# Mutating a nanobody against acylphosphatase

A histidine at the end of a helix marked the site on acylphosphatase, offering a ring suited to both packing and hydrogen bonding. All structures and effects on binding described here came from a computational model's assessment of the interface, not from measurement.

Target sequence: MKIRAIVTIKGLVQGVAFRHHTVQQAQRLGVSGWVKNLAGGDVQGCFEGEEEAVDALVAWCHHGPSRARVDRVILEREHYRGEFDDFDVRY

Starting nanobody: QWQLVESGGGLVQAGGSLRLSCTASGFSLRILGVGWYRQTAGNEREWVALILANFLILYADSVKGRFTISRDNAKNTVYLQMNSLKPEDTAVYYCTAVGFYPARTEANMYWGQGTPVTVSS

Here is the predicted structure of the unmutated complex.
Amino acid sequence: MKIRAIVTIKGLVQGVAFRHHTVQQAQRLGVSGWVKNLAGGDVQGCFEGEEEAVDALVAWCHHGPSRARVDRVILEREHYRGEFDDFDVRY
Amino acid sequence: QWQLVESGGGLVQAGGSLRLSCTASGFSLRILGVGWYRQTAGNEREWVALILANFLILYADSVKGRFTISRDNAKNTVYLQMNSLKPEDTAVYYCTAVGFYPARTEANMYWGQGTPVTVSS
Repeated sequence: MKIRAIVTIKGLVQGVAFRHHTVQQAQRLGVSGWVKNLAGGDVQGCFEGEEEAVDALVAWCHHGPSRARVDRVILEREHYRGEFDDFDVRY
Repeated sequence: QWQLVESGGGLVQAGGSLRLSCTASGFSLRILGVGWYRQTAGNEREWVALILANFLILYADSVKGRFTISRDNAKNTVYLQMNSLKPEDTAVYYCTAVGFYPARTEANMYWGQGTPVTVSS
């Protein structure tokens, strides 16, 4: 079953290569979508793909790369839209 | 009520091995992943090994090739096999799980009480 998730990642998550590591994990998992830095210091992502793969990427967001400190991950599930072909950093 | 209980910590000489266990009980939420963190004196907790969605396994660079995470679903237990231990591996080790109740908008990170590991030179 394919799903869509919007995540907001709070903590020390910018300037620690969070977005680039997220792209790496998304590519390994076959998840499409994007990840971006928000004003105020959060990281936001939109993940589409098979439910198990999206769930793994969401779980990874709770941990992050070694230099990150993740305080919260806010998850908003949406209907799958098939909007993306790849996984990219957005600005 | 569910909980995570670690065991297997202790004192070991450098070059030695330990196997940590983490048993989960009372689950009523969907588990997205499990893992092990450690906390050395004066530092924040950091993950060392993760199993995400039952198939993606990740290791921190400092433990690759020495530590192995594994899972026994029949015993509801996660293991960390630690080989070739170094004094730098001295820390309190914590078992973790990531999960959510379906009606909630965020996943929560759940922790055990920690098990101390001391590696003497």

Numbering is sequential along each chain and follows no antibody scheme. That histidine, target His63, lay against nanobody Tyr37, Trp47, Leu50 and Met109. The binding loops CDR1 and CDR2 covered the target's helices, while CDR3 reached a neighboring strand. Each variant was compared with the parent sequence, the best design up to that point.

## Phe100Asp

Phe100Asp in CDR3 was predicted to improve binding greatly. The phenylalanine had only grazed target Arg77, whereas aspartate formed a salt bridge with it, suggesting that a complementary charge suited this spot. Nanobody Tyr101 also gained contacts with target Val58, His62 and Leu75. Nanobody Arg30 lost its salt bridges to target Glu51 and Asp55 but escaped the like charge of Arg77. This variant became the parent sequence.

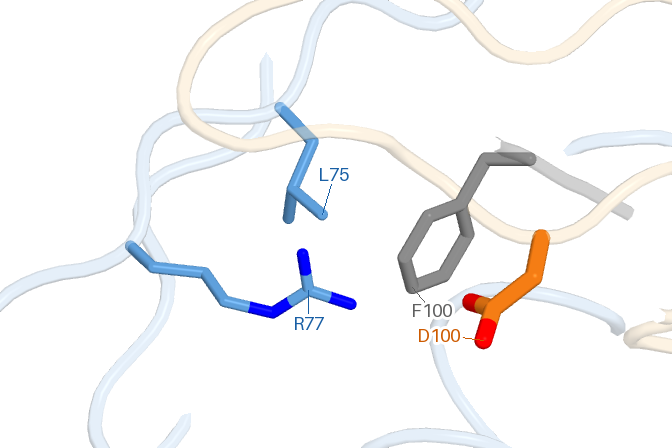
Phe100Asp is shown with the old side chain in gray, the new in orange, and target Leu75 and Arg77 in blue. Each close-up shows one of several predicted models, with close polar atoms joined by dashes; the text follows the consensus of the predictions, so the two can differ.

## Phe55Trp and Leu58Gln

Together, Phe55Trp and Leu58Gln were predicted to impair binding severely. In the parent's CDR2, Phe55 had rested on target Leu29, Glu52 and Ala56, and Leu58 on target Trp60. The variant could not be placed reliably, so extra bulk and lost hydrophobicity were only possible explanations.

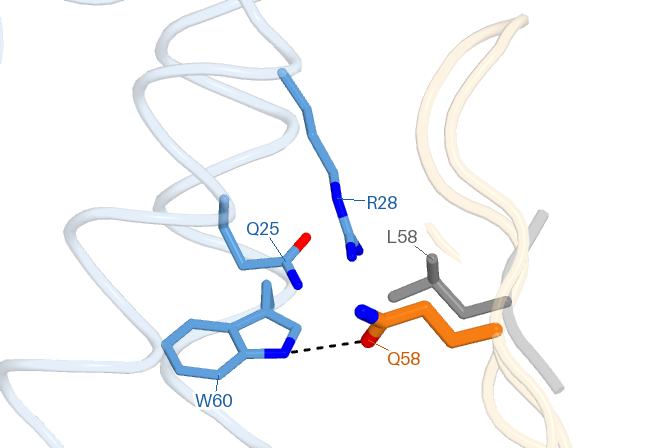
Leu58Gln is shown with target Gln25, Arg28 and Trp60.

## Leu32Phe

A large impairment of binding was predicted for Leu32Phe in CDR1. Leucine had fitted against Asp55, Val58 and Ala59 on the target helix. No dependable complex emerged with phenylalanine, perhaps because its rigid ring needed more room.

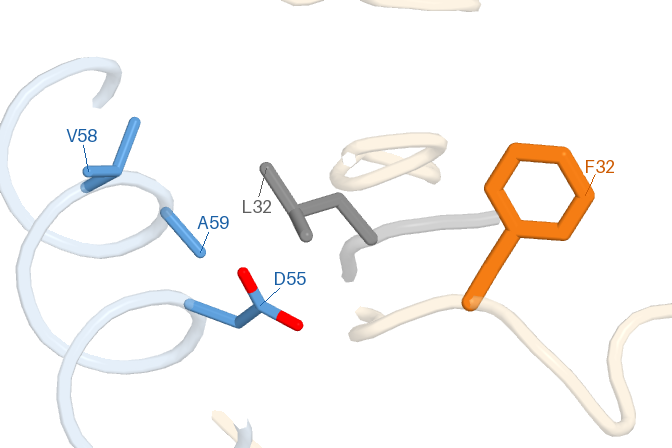
Leu32Phe is shown with target Asp55, Val58 and Ala59.

## Leu52Phe and Val98Ser

Pairing Leu52Phe with Val98Ser was predicted to impair binding sharply. Leu52 in CDR2 had covered target Ala56, Ala59 and Trp60, while Val98 in CDR3 met target His62. The variant's position was uncertain, and either crowding or reduced nonpolar contact could have been responsible.

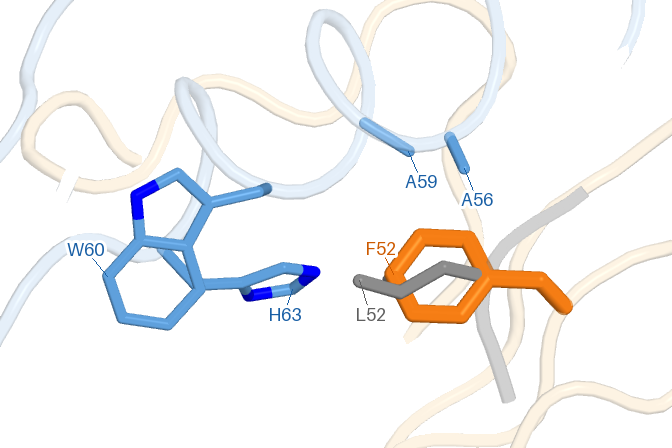
Leu52Phe is superimposed on the parent's pose beside target Ala56, Ala59, Trp60 and His63.

## Leu50Tyr and Tyr101Gln

Leu50Tyr with Tyr101Gln greatly impaired predicted binding. Leu50 in CDR2 had touched target His63. Tyr101 in CDR3 had packed against target Val58 and Leu75 and hydrogen-bonded to His62 and the Val73 backbone, while its own backbone bonded to Arg77. The model found no convincing arrangement, and neither mutation could be blamed individually.

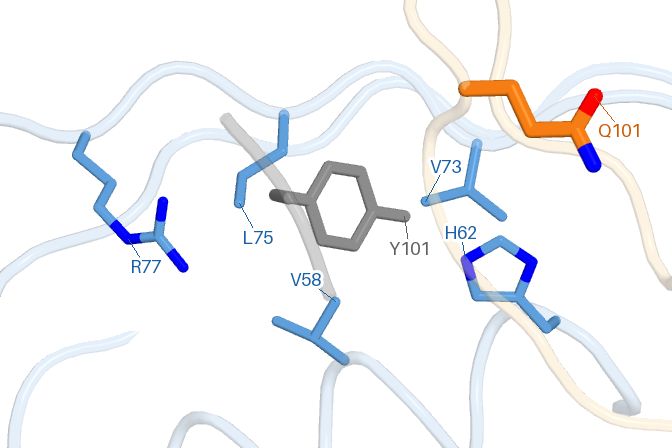
Tyr101Gln is superimposed on the parent's pose beside target Val58, His62, Val73, Leu75 and Arg77.

## Tyr101Val and Glu106Trp

The CDR3 mutations Tyr101Val and Glu106Trp were predicted to impair binding strongly. Valine kept none of the tyrosine's contacts. Glu106 had paired with target Arg72 and touched Ile74; tryptophan still lay against Arg72 but, being uncharged, could not replace the salt bridge.

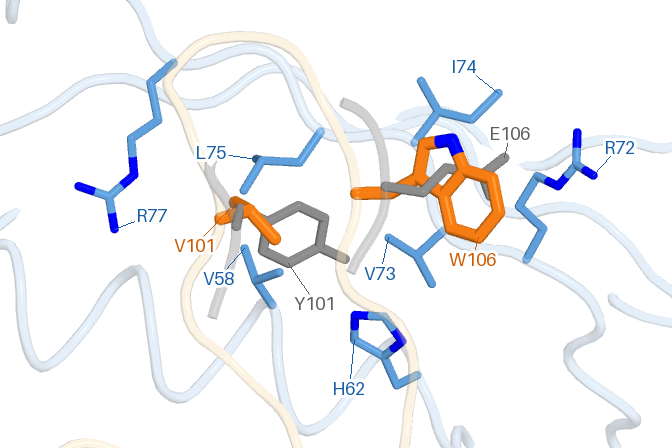
Tyr101Val and Glu106Trp are shown with target Val58, His62, Arg72, Val73, Ile74, Leu75 and Arg77.

## Leu50Phe and Leu56Ile

Predicted binding was badly impaired by Leu50Phe and Leu56Ile in CDR2. Leu50 had contacted target His63, and Leu56 target Arg28 and Leu29. Both replacements were hydrophobic, yet no reliable placement resulted, suggesting that shape mattered at one or both positions.

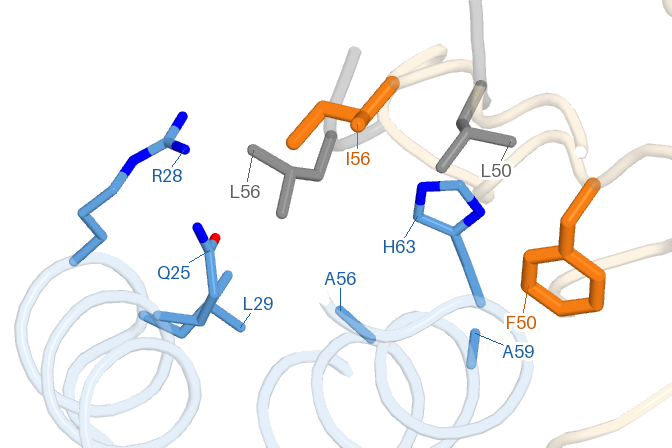
Leu56Ile and Leu50Phe are shown with target Gln25, Arg28, Leu29, Ala56, Ala59 and His63.

## Leu58Met and Gly99Ala

Combining Leu58Met with Gly99Ala was predicted to impair binding substantially. Methionine retained target Trp60 and reached Gln25, while CDR3 position 99 made no lasting contact before or after. However, the nanobody shifted, and its Tyr101 lost target Val58, His62 and Leu75. The harm may therefore have been indirect.

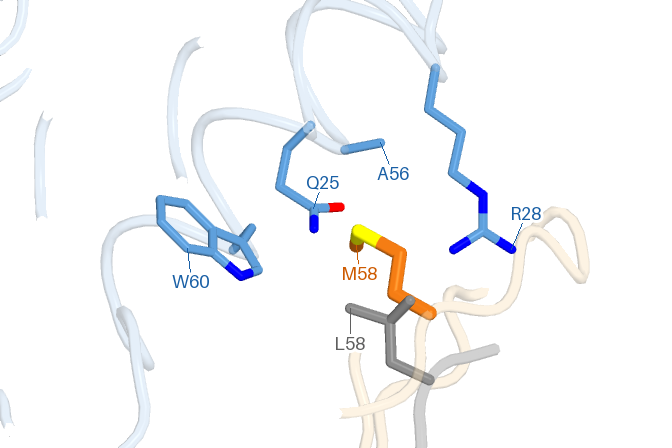
Leu58Met is shown with target Gln25, Arg28, Ala56 and Trp60.

## Phe55Val

Phe55Val left predicted binding essentially unchanged. Valine kept target Glu52 but gave up Leu29 and Ala56. Elsewhere, nanobody Leu58 gained contact with target Gln25, and nanobody Arg104 with target Glu76. The ring appeared dispensable, but the parent sequence was retained.

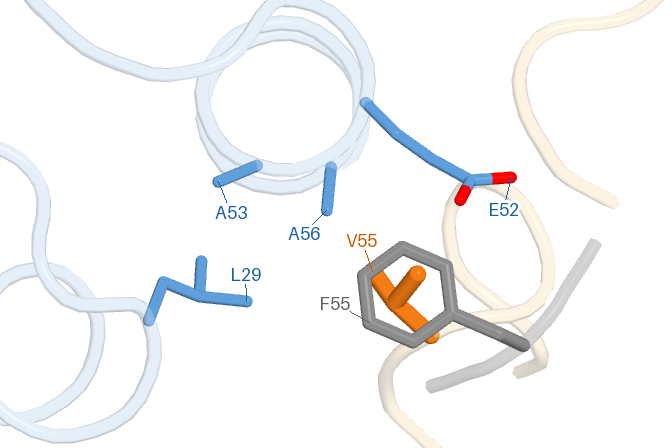
Phe55Val is shown with target Leu29, Glu52, Ala53 and Ala56.

## Tyr101Asp

On its own, Tyr101Asp was predicted to impair binding. Aspartate made no persistent contact where tyrosine had spanned helix and strand, and nanobody Glu106 lost target Ile74. Nanobody Arg30 regained target Asp55 but again approached the positive Arg77. That exchange, and a new bond from the nanobody's Ala107 backbone to target His62, apparently did not compensate.

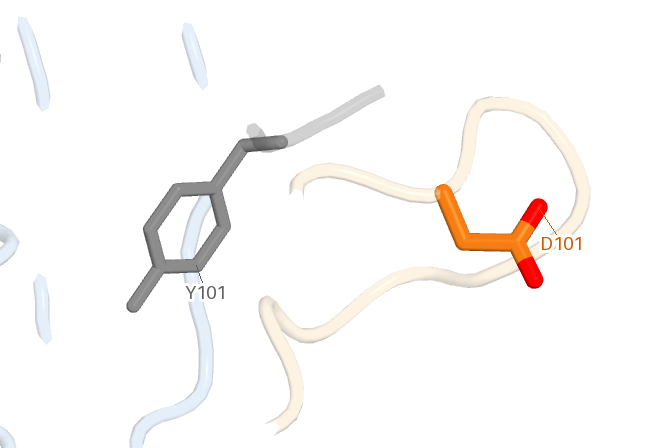
Tyr101Asp is shown with the parent laid onto the new pose and no target residue near enough to draw.

## Ala53Arg, Phe55Tyr, Glu106Lys and Met109Ser

The combination of Ala53Arg, Phe55Tyr, Glu106Lys and Met109Ser severely impaired predicted binding. Nanobody Ala53 had sat against target Asp55 and Ala56, beside the Phe55 contacts, while Met109 only brushed target His62 and His63. Arginine may have crowded the helix, or Lys106 repelled target Arg72, but the modelled complex was too uncertain to tell.

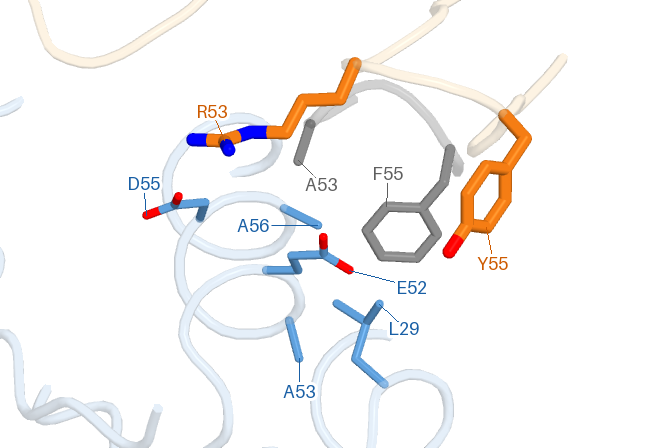
Ala53Arg and Phe55Tyr are superimposed on the parent's pose beside target Leu29, Glu52, Ala53, Asp55 and Ala56.

## Phe55Val and Tyr101Asp

Little change in binding was predicted for Phe55Val with Tyr101Asp, and the parent sequence stayed. Val55 touched only target Glu52, Asp101 had no stable partner, and nanobody Met109 settled against target His63. Since Tyr101Asp alone had been harmful, valine seemed to offset its cost, although the contacts did not clearly show how.

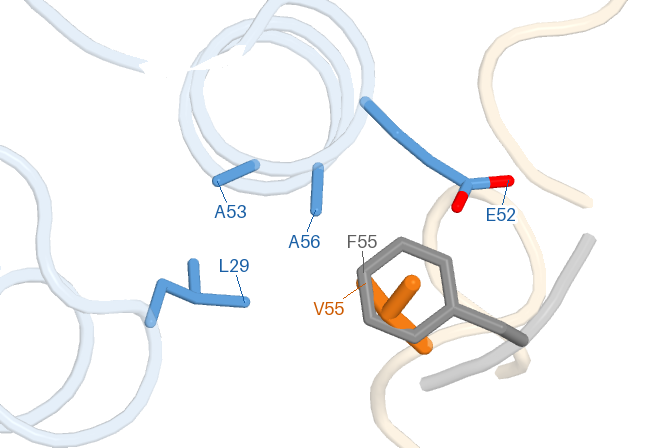
Phe55Val is shown beside target Leu29, Glu52, Ala53 and Ala56.

## Arg104Leu

Arg104Leu in CDR3 was predicted to impair binding greatly, and the variant had no trustworthy placement. Arginine had merely skimmed target Leu75 and Glu76, so its contacts did not explain so large an effect.

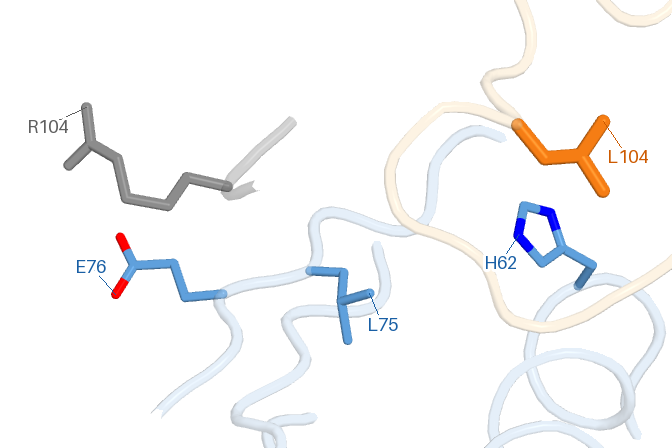
Arg104Leu is superimposed on the parent's pose beside target His62, Leu75 and Glu76.

## Phe55Val and Thr105Gly

Phe55Val with Thr105Gly was predicted to improve binding, and both entered the parent sequence. Val55 touched target Leu29 and Glu52, and Gly105 in CDR3 preserved the backbone hydrogen bond to target Leu75. Nanobody Arg30 recovered target Asp55, Val98 reached target Ala59, and Tyr101 switched its hydrogen bond from target His62 to Asp55. Because Phe55Val alone had been neutral, glycine probably made the difference, alone or with valine, perhaps by letting the loop relax.

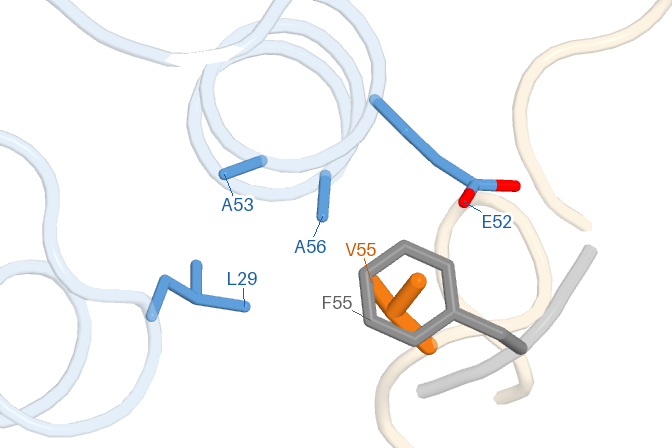
Phe55Val is shown near target Leu29, Glu52, Ala53 and Ala56.

## Arg30Lys

Arg30Lys in CDR1 made no appreciable difference to predicted binding and was not adopted. Lysine kept the salt bridge to target Asp55 and also paired with Glu51. Surface ion pairs often add little, because water competes for both charges.

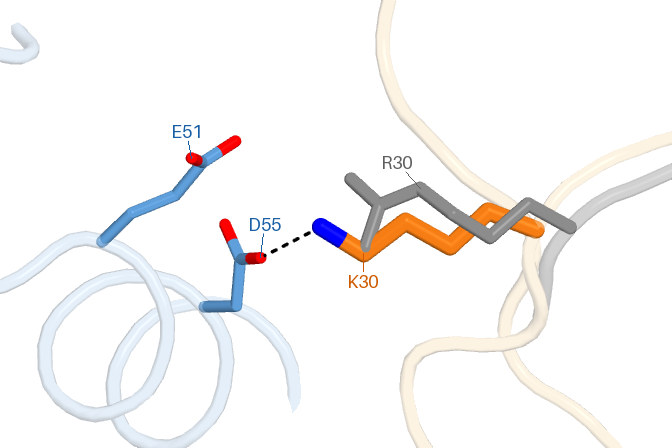
Arg30Lys is shown with target Glu51 and Asp55.

## Arg30Asp, Arg104Val, Glu106Tyr and Ala107Gln

Introducing Arg30Asp, Arg104Val, Glu106Tyr and Ala107Gln strongly impaired predicted binding. The first three removed salt bridges to target Asp55, Glu76 and Arg72, respectively. Gln107 contacted target His62, whereas alanine had bonded to the target's Val73 backbone. Tyr106 did rest on target Arg72 and Ile74, but packing apparently could not make up for the lost pairings.

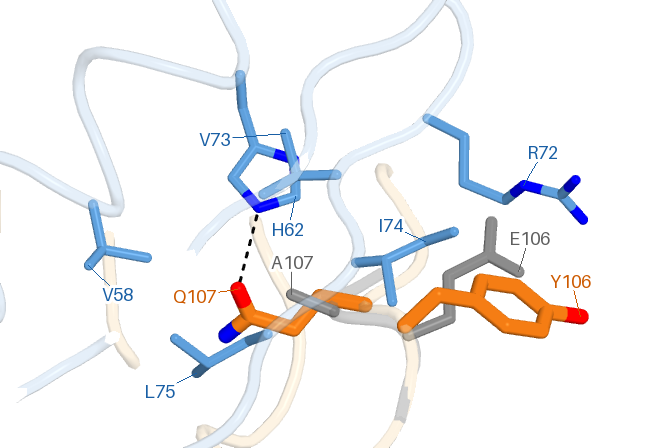
Glu106Tyr and Ala107Gln are shown with target Val58, His62, Arg72, Val73, Ile74 and Leu75.

## Leu50Arg, Leu56Met, Gly105Pro and Glu106Asp

Severely impaired binding was predicted for Leu50Arg, Leu56Met, Gly105Pro and Glu106Asp together. The leucines had met target His63 and Leu29, and Glu106 target Arg72. Proline lacks the amide hydrogen and flexibility of glycine, which may have disturbed pairing with target Leu75. Without a credible complex, the cause remained open.

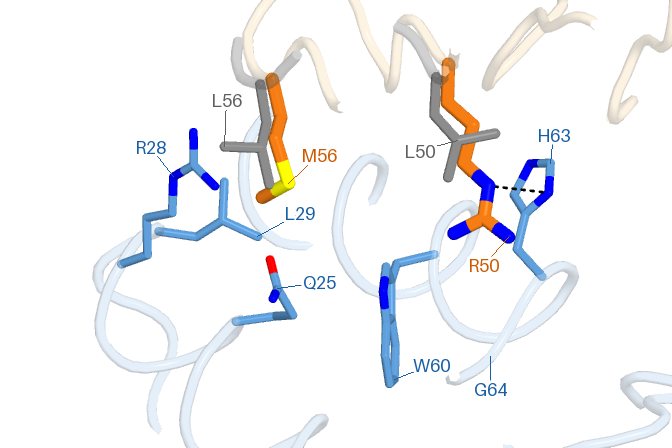
Leu56Met and Leu50Arg are shown with target Gln25, Arg28, Leu29, Trp60, His63 and Gly64.

## Ser28Thr, Arg30Lys, Tyr101Asp and Met109Ile

Jointly, Ser28Thr, Arg30Lys, Tyr101Asp and Met109Ile were predicted to improve binding, and all were kept. Lys30 paired with target Glu51 as well as Asp55, and position 109 moved from target His63 to His62. Neither Thr28 in CDR1 nor Asp101 held a steady contact.

Nanobody Leu32 gained packing on target Val58, Asn54 a hydrogen bond to target Glu52, and Asp100 a renewed salt bridge to target Arg77. Some CDR3 contacts with the strand were lost, including the backbone bond from Ala103 to target Arg77. No single mutation could be credited.

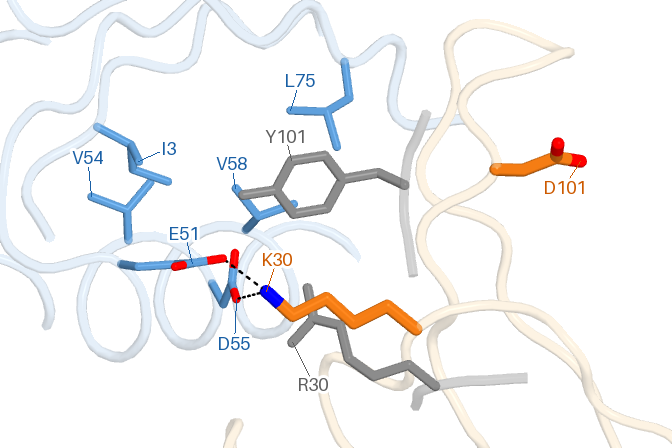
Tyr101Asp and Arg30Lys are shown with target Ile3, Glu51, Val54, Asp55, Val58 and Leu75.

## What the target wants from a binder

The best design carried Ser28Thr, Arg30Lys, Phe55Val, Phe100Asp, Tyr101Asp, Thr105Gly and Met109Ile. Its interface was modelled with confidence, and its predicted binding was greatly improved over the start.

Final nanobody: QWQLVESGGGLVQAGGSLRLSCTASGFTLKILGVGWYRQTAGNEREWVALILANVLILYADSVKGRFTISRDNAKNTVYLQMNSLKPEDTAVYYCTAVGDDPARGEANIYWGQGTPVTVSS

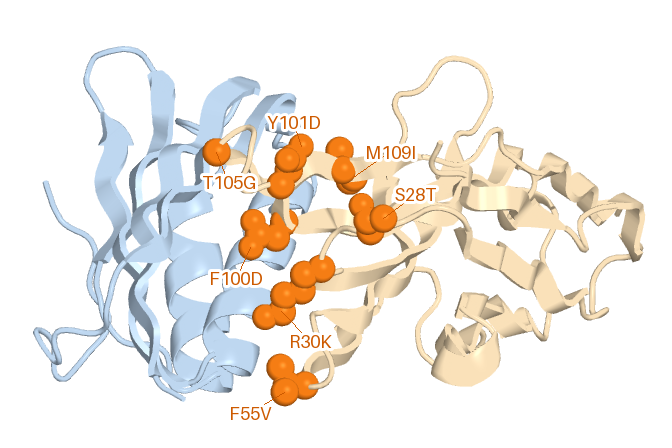
The final complex shows the target in pale blue and the nanobody in pale orange, with side chains that differ from the start as orange spheres.

The predictions favored compact nonpolar side chains against the helices: nanobody leucines at 32, 50, 52, 56 and 58, with Ala53 and Val98. Valine sufficed at 55, and framework Tyr37 and Trp47 held target His63.

Around this core they favored complementary charges: nanobody Asp100 for target Arg77, Glu106 for target Arg72, and lysine or arginine at 30 near target Asp55. Small nanobody residues, Gly105 and Ala107, paired with the backbone of the target strand, while the value of Tyr101 depended on the surrounding sequence.

The clearest mutations to avoid were Leu32Phe and Arg104Leu. Bulkier residues at nanobody positions 50, 52 and 53, and replacements of Leu56, Leu58 or Glu106, were also disfavored in the predictions, though these were tested only alongside other mutations.